# Nanobody mutations against a bacterial DUF1858 domain-containing protein

Target sequence: MITADIEIEDLVRQYPFSVRYLMEKGIRCIACGEPVWGSLRDAATEKGYDANQLAQFVNEMNTLAEARS

Starting nanobody: QVQLQESGGGLVQAGESLRLSCAASGGTFSDYFMGWFRQAPGKEREFVASIDWDGDTLYAMDFVKGRFTISRDNSKNTLYLQMNSLKPEDTAVYYCAASTDILKIFSPSRPDYWGQGTQVTVSS

Structure prediction before any mutation:
Amino acid sequence: MITADIEIEDLVRQYPFSVRYLMEKGIRCIACGEPVWGSLRDAATEKGYDANQLAQFVNEMNTLAEARS
Amino acid sequence: QVQLQESGGGLVQAGESLRLSCAASGGTFSDYFMGWFRQAPGKEREFVASIDWDGDTLYAMDFVKGRFTISRDNSKNTLYLQMNSLKPEDTAVYYCAASTDILKIFSPSRPDYWGQGTQVTVSS
């Protein structure tokens, strides 16, 4: 299960679809050489997203993860 | 432990298509994330696209978006790059790469295994 405190490295390793998700939301572009360290919360907050937006991202990614399982 | 060999490169005219292949041996192909990279003359090697174990595209760079398709056939231990609508800017040596760690398949400095490269030349 994905939480807001998941480390970006763990998110990508456990949920490969998240590579594109993070890029499309502007949270992290792994393929652009942006850092893979830090939590999802820290990365989203750095980009100016609030707690409600972060919660929405977590819910959407958990839905995507369930659809792929 | 895995060995990679690209093929399918050549000289083509702008607007034409080409399919690259990368044959893998010496390992369990389905354990690897795979990627294509390219290096144009006088430039650094750059990421093109990558694919997970099951054949789902992980990412493809915007400069090839909609024109190139990465795919794999695990029964043949082969990675593919279908290149459509080729442009002179696509001229480069194309390399396939592999790693068991997804974090290593997006940067030209990180993959564990590399092929020897195949030349693609697109004339105007």
């Amino acid at each position: 299960m994905i939480t807001a405190d998941i480390e970006i490295e763990d998110l990508v390793r456990q949920y490969p679809f998240s590579v594109r998700y993070l890029m499309e939301k502007g949270i992290r572009c792994i393929a652009c050489g942006e850092p893979v360290w830090g939590s999802l919360r820290d990365a989203a907050t750095e980009k100016g997203y609030d707690a409600n937006q972060l919660a929405q991202f977590v819910n959407e990614m958990n839905t995507l993860a369930e659809a792929r399982s | 432990q895995v060995q990679l060999q690209e093929s399918g490169g050549g000289l083509v005219q702008a607007g034409e298509s080409l399919r690259l292949s990368c044959a893998a041996s010496g390992g369990t192909f389905s354990d690897y994330f795979m990627g294509w990279f390219r290096q144009a003359p006088g430039k650094e090697r750059e990421f093109v696209a990558s694919i997970d174990w099951d054949g789902d595209t992980l990412y493809a760079m915007d400069f090839v978006k909609g024109r190139f398709t990465i795919s794999r056939d695990n029964s043949k231990n082969t990675l593919y790059l279908q290149m459509n609508s080729l442009k002179p800017e696509d001229t480069a040596v194309y390399y396939c790469a592999a790693s068991t760690d997804i974090l290593k398949i997006f940067s030209p400095s990180r993959p564990d295994y590399w092929g020897q490269g195949t030349q693609v030349t697109v004339s105007s």

The site spans helical residues of the target and a loop running from C29 to P35. The nanobody approaches it with two binding loops, CDR2 and CDR3, and is numbered sequentially rather than by an antibody scheme.

All structures and binding outcomes here are computed, not measured. Each candidate mutates the incumbent, the best design so far, and is compared with it. The incumbent carries on unless replaced.

## L58Y and Y59S

Is this binder improved by L58Y with Y59S? It appears not; predicted binding worsens greatly. In the incumbent's CDR2, L58 rests on the target's P16, and Y59 on its M23 and A31. The candidate enlarges one side chain, strips the ring from the other and finds no reliable pose. Either change could be responsible.

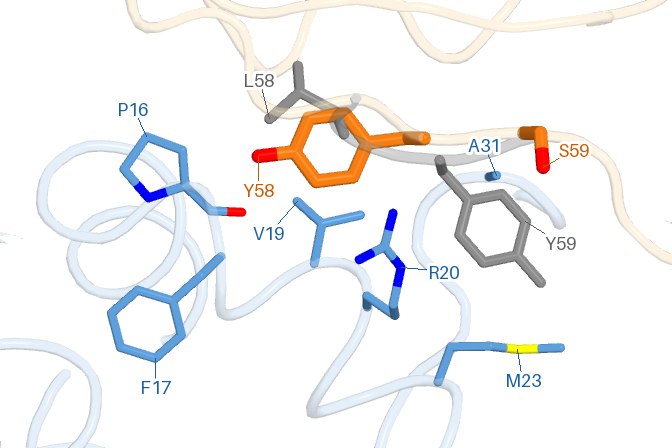
L58Y and Y59S laid onto the earlier pose, with old side chains gray, new ones orange and target residues, including P16, M23 and A31, blue. Dashes in these pictures mark polar contacts in a single prediction; a bond that most other predictions lack is treated as absent in the text.

## I102M

Does the I102M variant hold the target more tightly? Seemingly not; its predicted grip loosens sharply. I102, in CDR3, lies against the target's V12, R13 and P16. Methionine is also hydrophobic, but unbranched and flexible, and the model cannot settle on a pose. Shape may matter as much as greasiness here.

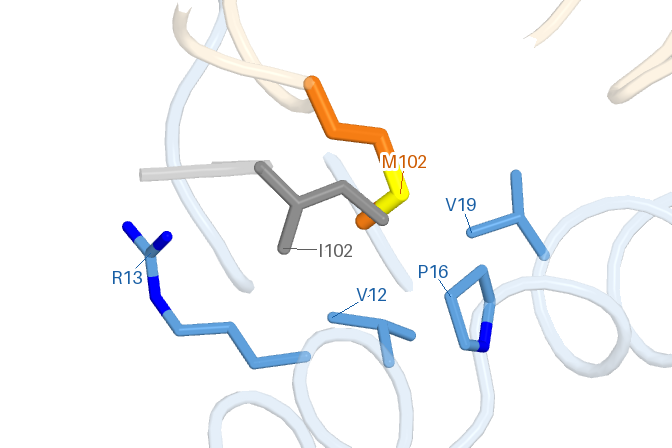
I102M beside the target's V12, R13, P16 and V19.

## I102K

What happens when the binder carries I102K? Predicted binding deteriorates severely, again without a dependable pose. Lysine would bring positive charge near the target's R13. Since neutral methionine also fares badly, losing isoleucine's compact, branched shape is the likelier common cause.

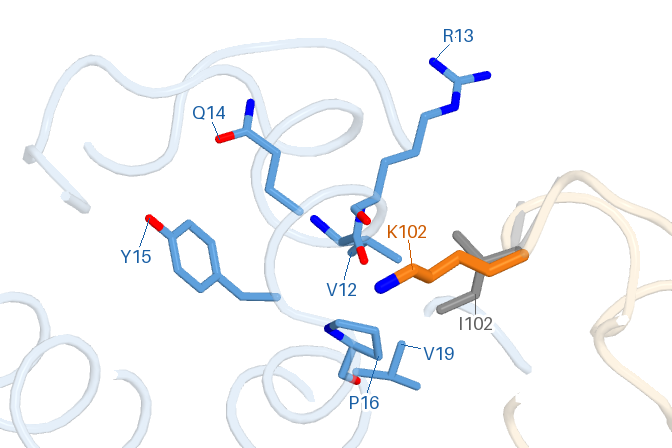
I102K laid onto the earlier pose, near the target's V12, R13 and P16.

## L103F and K104R

Is L103F with K104R a gain or a loss? A gain in predicted binding, and this candidate becomes the incumbent. In CDR3, F103 keeps leucine's contacts with the target's E9, V12 and R13, and trades V36 for I30, E34 and P35. The broad ring seems suited to spanning helix and loop. R104 grazes the target's G33, whereas lysine has no lasting contact.

Elsewhere, the binder's R110 gains a salt bridge to the target's E34. The binder's T57 loses its backbone hydrogen bond to R20, Y59 leaves A31, and I102 leaves R13. This comparison alone cannot divide the credit between the mutations.

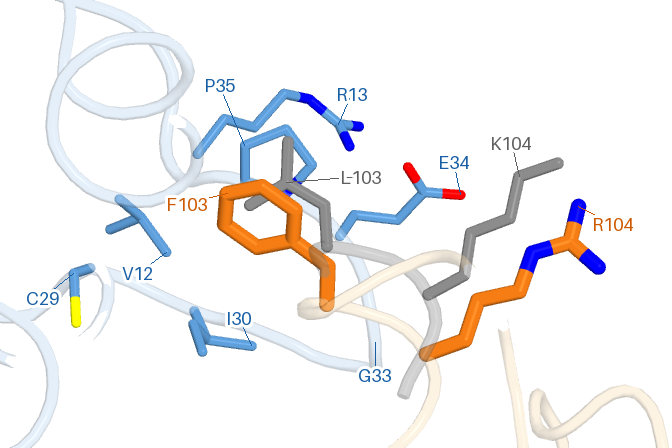
L103F and K104R with the target's V12, R13, I30, G33, E34 and P35.

## D101V

Does D101V improve the binder? It appears not; predicted binding is much weaker. D101, in CDR3, forms a salt bridge with the target's R13. Uncharged valine makes no lasting contact, which suggests that the charge pair is important.

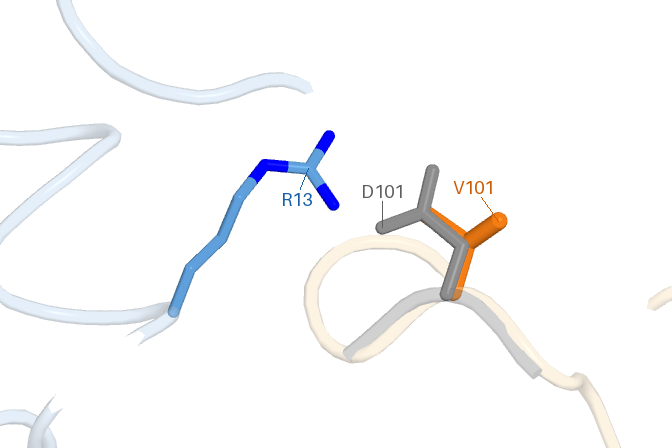
D101V and the target's R13.

## D56N and Y59E

Does the variant with D56N and Y59E hold on more tightly? Seemingly not; its modelled grip is far looser. In CDR2, D56 forms a salt bridge with the target's R68, while neutral asparagine only brushes R68 and F17. Y59 lies on the target's M23, while glutamate merely skims M23 and R28.

New contacts, from the binder's F33 and D52 to the target's P16 and from L58 to V19, do not compensate. The lost charge, the lost ring or both may be the cause.

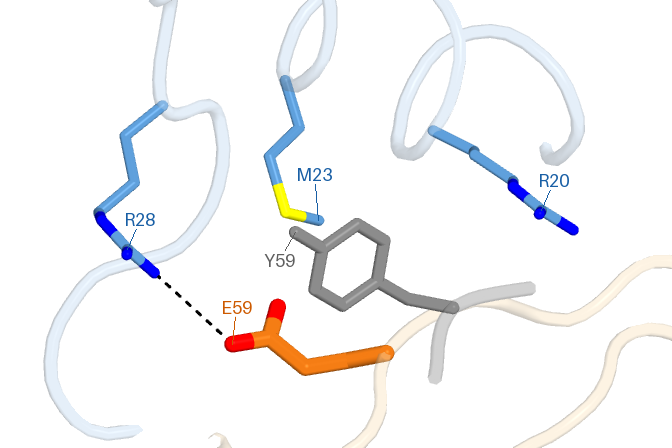
Y59E among the target's R20, M23 and R28.

## Y59W

How does binding respond to Y59W? It is predicted to improve, making this the new incumbent. Tyrosine rests only on the target's M23, whereas tryptophan also reaches R20 and E24. Its larger ring system probably covers both the methionine and the nonpolar stems of those charged helix residues.

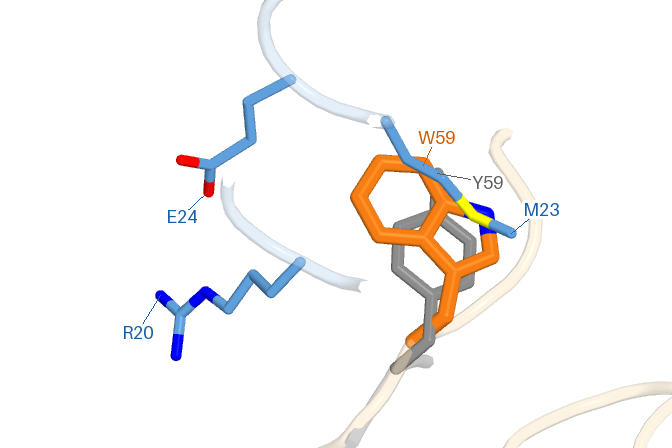
Y59W with the target's R20, M23 and E24.

## F106V

Is F106V a gain or a loss? A large loss in predicted binding. F106, in CDR3, touches the target's helical V19 and loop residue I30. Valine keeps only I30, apparently too short to span this hydrophobic patch. A new hydrogen bond from the binder's R110 to the target's C32 backbone does not make up for it.

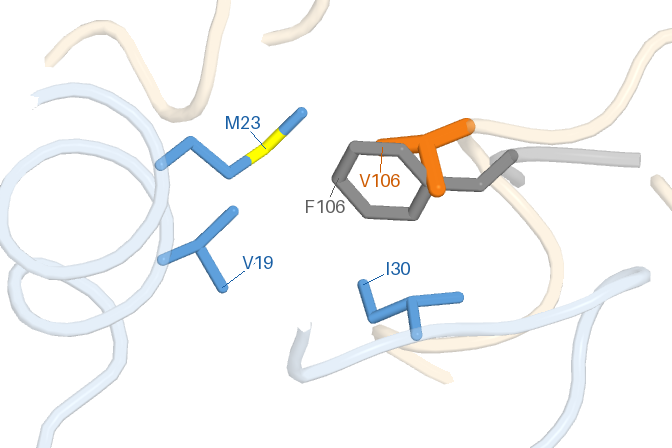
F106V with the target's V19, M23 and I30.

## W59F and R104N

Is the binder improved by W59F with R104N? It appears not; computed binding falls steeply. F59 keeps the target's M23 but gives up R20 and E24. N104 loses arginine's light touch on the target's G33, and the binder's F103 slips off E34. The smaller ring plausibly contributes, but the mutations' effects cannot be separated.

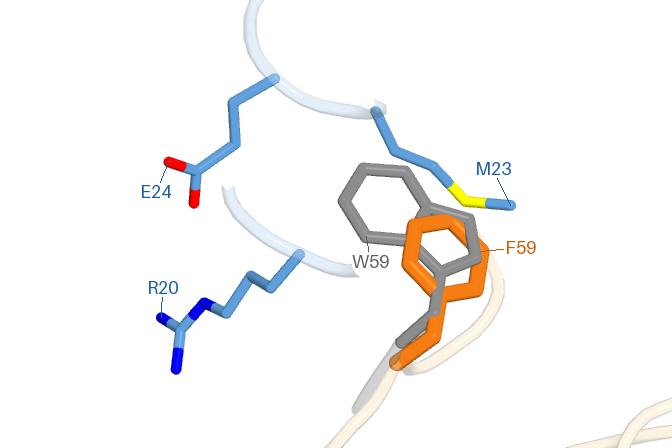
W59F beside the target's R20, M23 and E24.

## F106P

Does the F106P variant grip more tightly? Seemingly not; predicted binding is far weaker, with no trustworthy pose. Like valine, proline lacks the reach of the ring that joins the target's V19 and I30. Its constrained backbone may also distort CDR3.

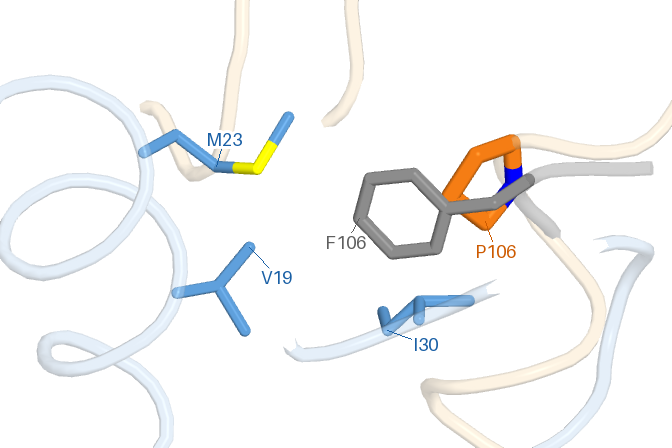
F106P near the target's V19, M23 and I30.

## L58F and S107T

What happens with L58F and S107T? Predicted binding deteriorates greatly. L58 sits on the target's P16, but phenylalanine finds no stable contact, and the neighboring binder residue W59 loses M23 and E24. In CDR3, T107 keeps serine's contact with the target's C32 and adds a hydrogen bond to the G33 backbone. Extra bulk at 58 may dislodge CDR2, though neither mutation is tested alone.

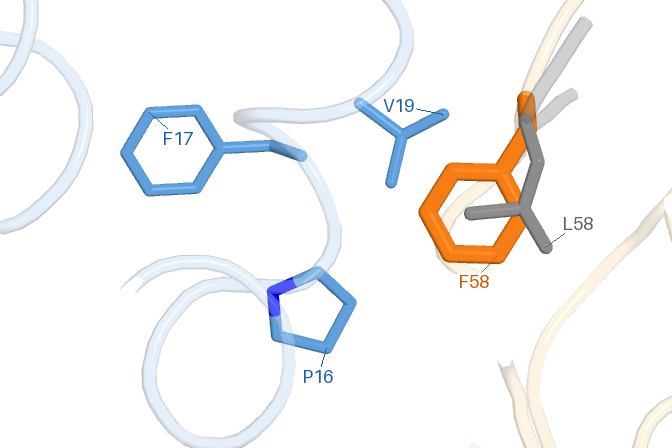
L58F with the target's P16, F17 and V19.

## D52M and F103M

Is D52M with F103M a gain or a loss? A heavy loss, by prediction. In CDR2, M52 settles on the target's P16, which aspartate hardly reaches. M103 keeps the target's V12 and R13 and picks up V36, but loses E9, I30, E34 and P35. The binder's R110 loses its salt bridge to E34.

The binder's F47 and F106 gain the target's A31, and I102 regains R13, so added contacts need not mean a better design. Removing the ring at 103 is a plausible cause, but D52M may share the blame.

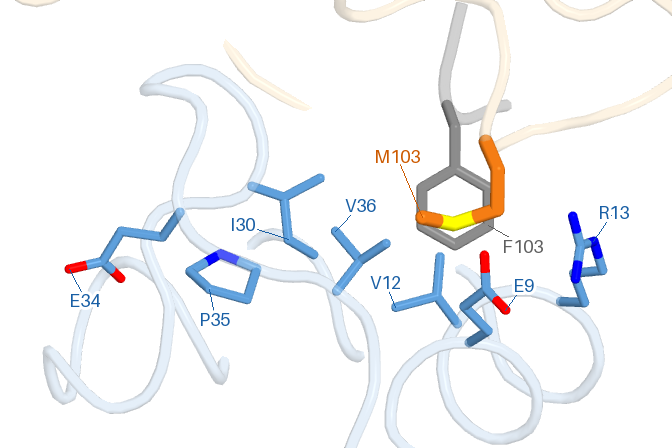
F103M among the target's E9, V12, R13, I30, E34, P35 and V36.

## D56R and R110L

Do D56R and R110L improve the binder? It appears not; predicted binding worsens drastically. D56 only grazes the target's R68 in this incumbent, and arginine presses a like charge against it. R110, in CDR3, lies on the target's G33 and pairs with E34, whereas leucine just brushes C32 and G33. Both changes look electrostatically unfavorable, and their shares are unknown.

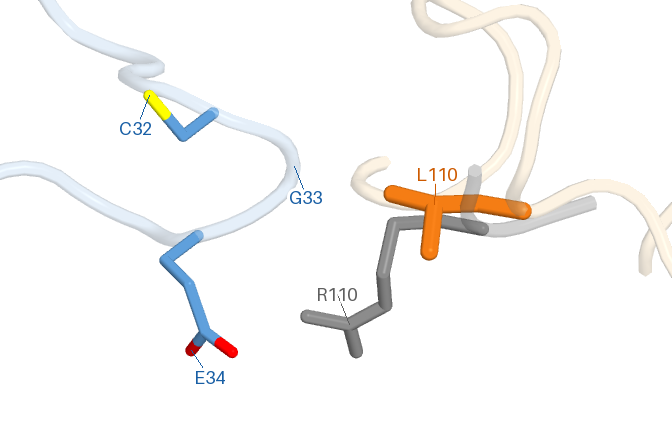
R110L with the target's C32, G33 and E34.

## W59L

Does the W59L variant hold on more tightly? Seemingly not; its predicted grip loosens. Leucine retains the target's M23 but misses R20 and E24, as tyrosine and phenylalanine do. This single mutation supports the inference that tryptophan's breadth is what helps.

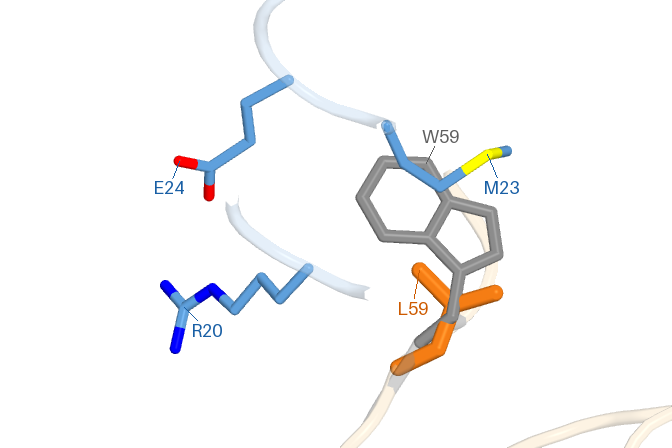
W59L beside the target's R20, M23 and E24.

## T57Y and I102M

What happens when the binder carries T57Y and I102M? Predicted binding collapses, and no convincing pose emerges. In the incumbent, T57 of CDR2 lightly touches the target's R20, and I102 rests on V12 and P16. I102M is already very damaging alone, so this candidate says little about tyrosine at 57.

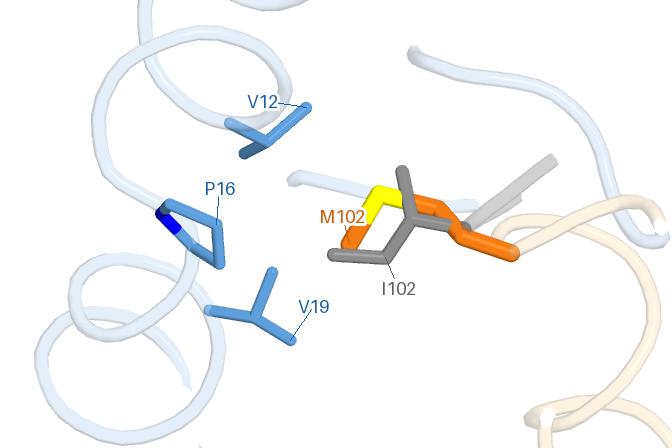
I102M near the target's V12, P16 and V19.

## P111V

Is P111V a gain or a loss? A predicted gain, and it becomes the incumbent. Neither proline nor valine at this CDR3 position touches the target consistently, so contacts do not explain the result. Releasing proline's backbone constraint might help the loop settle, but that is conjecture.

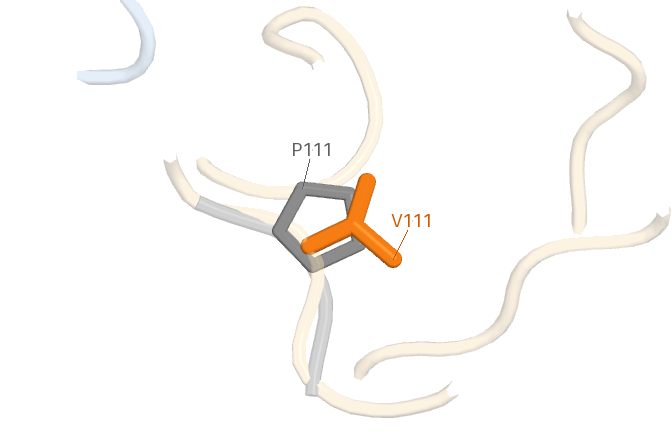
P111V, with no target residue close enough to be drawn.

## F103L

Is the binder improved by F103L? It appears not; predicted binding worsens. Leucine keeps the target's E9, V12 and R13 and regains V36, but loses I30, E34 and P35. The binder's R110 again loses its salt bridge to E34. Added contacts from the binder's F33, F47 and I102 to the target's P16, A31 and R13, respectively, do not compensate.

This reversal isolates the value of phenylalanine, which seems both to engage the target's loop and to support R110's charge pair.

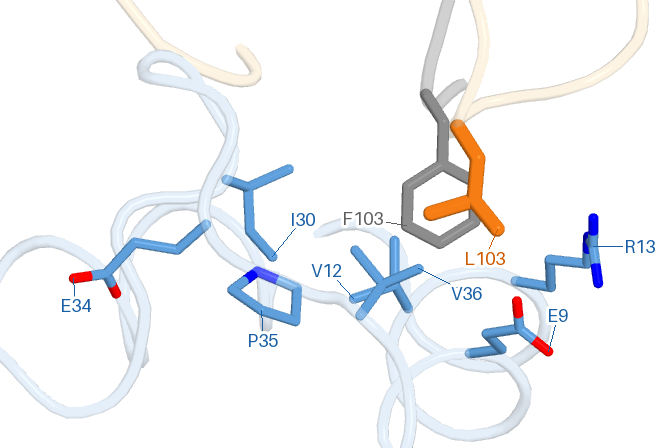
F103L with the target's E9, V12, R13, I30, E34, P35 and V36.

## R104K

Does the R104K variant hold on more tightly? Seemingly not; its predicted grip stays similar, and the incumbent keeps arginine. Both positive side chains only skim the target's G33. Together with the previous candidate, this points to L103F as the source of the earlier paired gain.

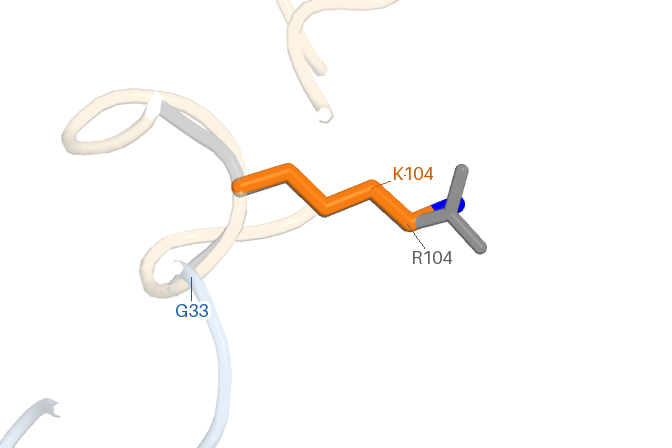
R104K and the target's G33.

## What this target wants

The best design carries Y59W, L103F, K104R and P111V. It is predicted to bind far better than the starting nanobody, with a confidently modelled interface.

Final nanobody: QVQLQESGGGLVQAGESLRLSCAASGGTFSDYFMGWFRQAPGKEREFVASIDWDGDTLWAMDFVKGRFTISRDNSKNTLYLQMNSLKPEDTAVYYCAASTDIFRIFSPSRVDYWGQGTQVTVSS

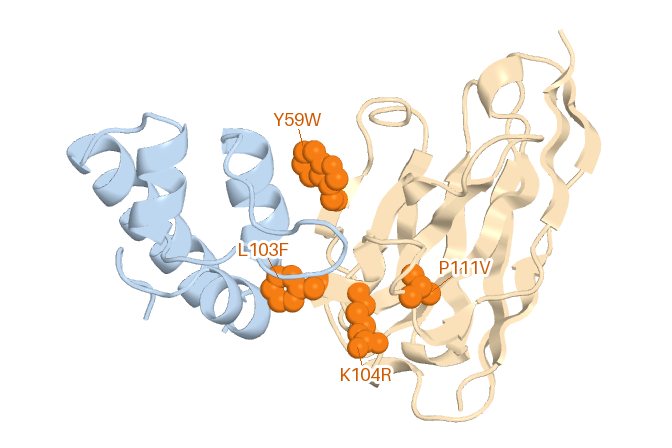
The final complex, with the target pale blue, the binder pale orange and side chains that differ from the start as orange spheres.

The predictions favor large aromatic side chains at three binder positions. W59 covers the target's R20, M23 and E24, F103 spans from E9, V12 and R13 to I30, E34 and P35, and F106 joins V19 to I30. Beside them, branched I102 fits the target's V12 and P16. L58 on P16 also seems worth keeping, although it is only changed alongside other mutations.

The predictions also favor complementary charges, most clearly the binder's D101 opposite the target's R13. D56 opposite R68 and R110 opposite E34 have support from the final pose and from paired mutations. That pose also has the binder's T57 in a backbone hydrogen bond with the target's R20, and S107 against C32. Position 104 accepts arginine or lysine, and valine is favored over proline at 111 for reasons the contacts do not reveal.

By these predictions, the changes to avoid are shrinking the aromatic side chains, putting a long flexible residue at 102, and removing or reversing the paired charges.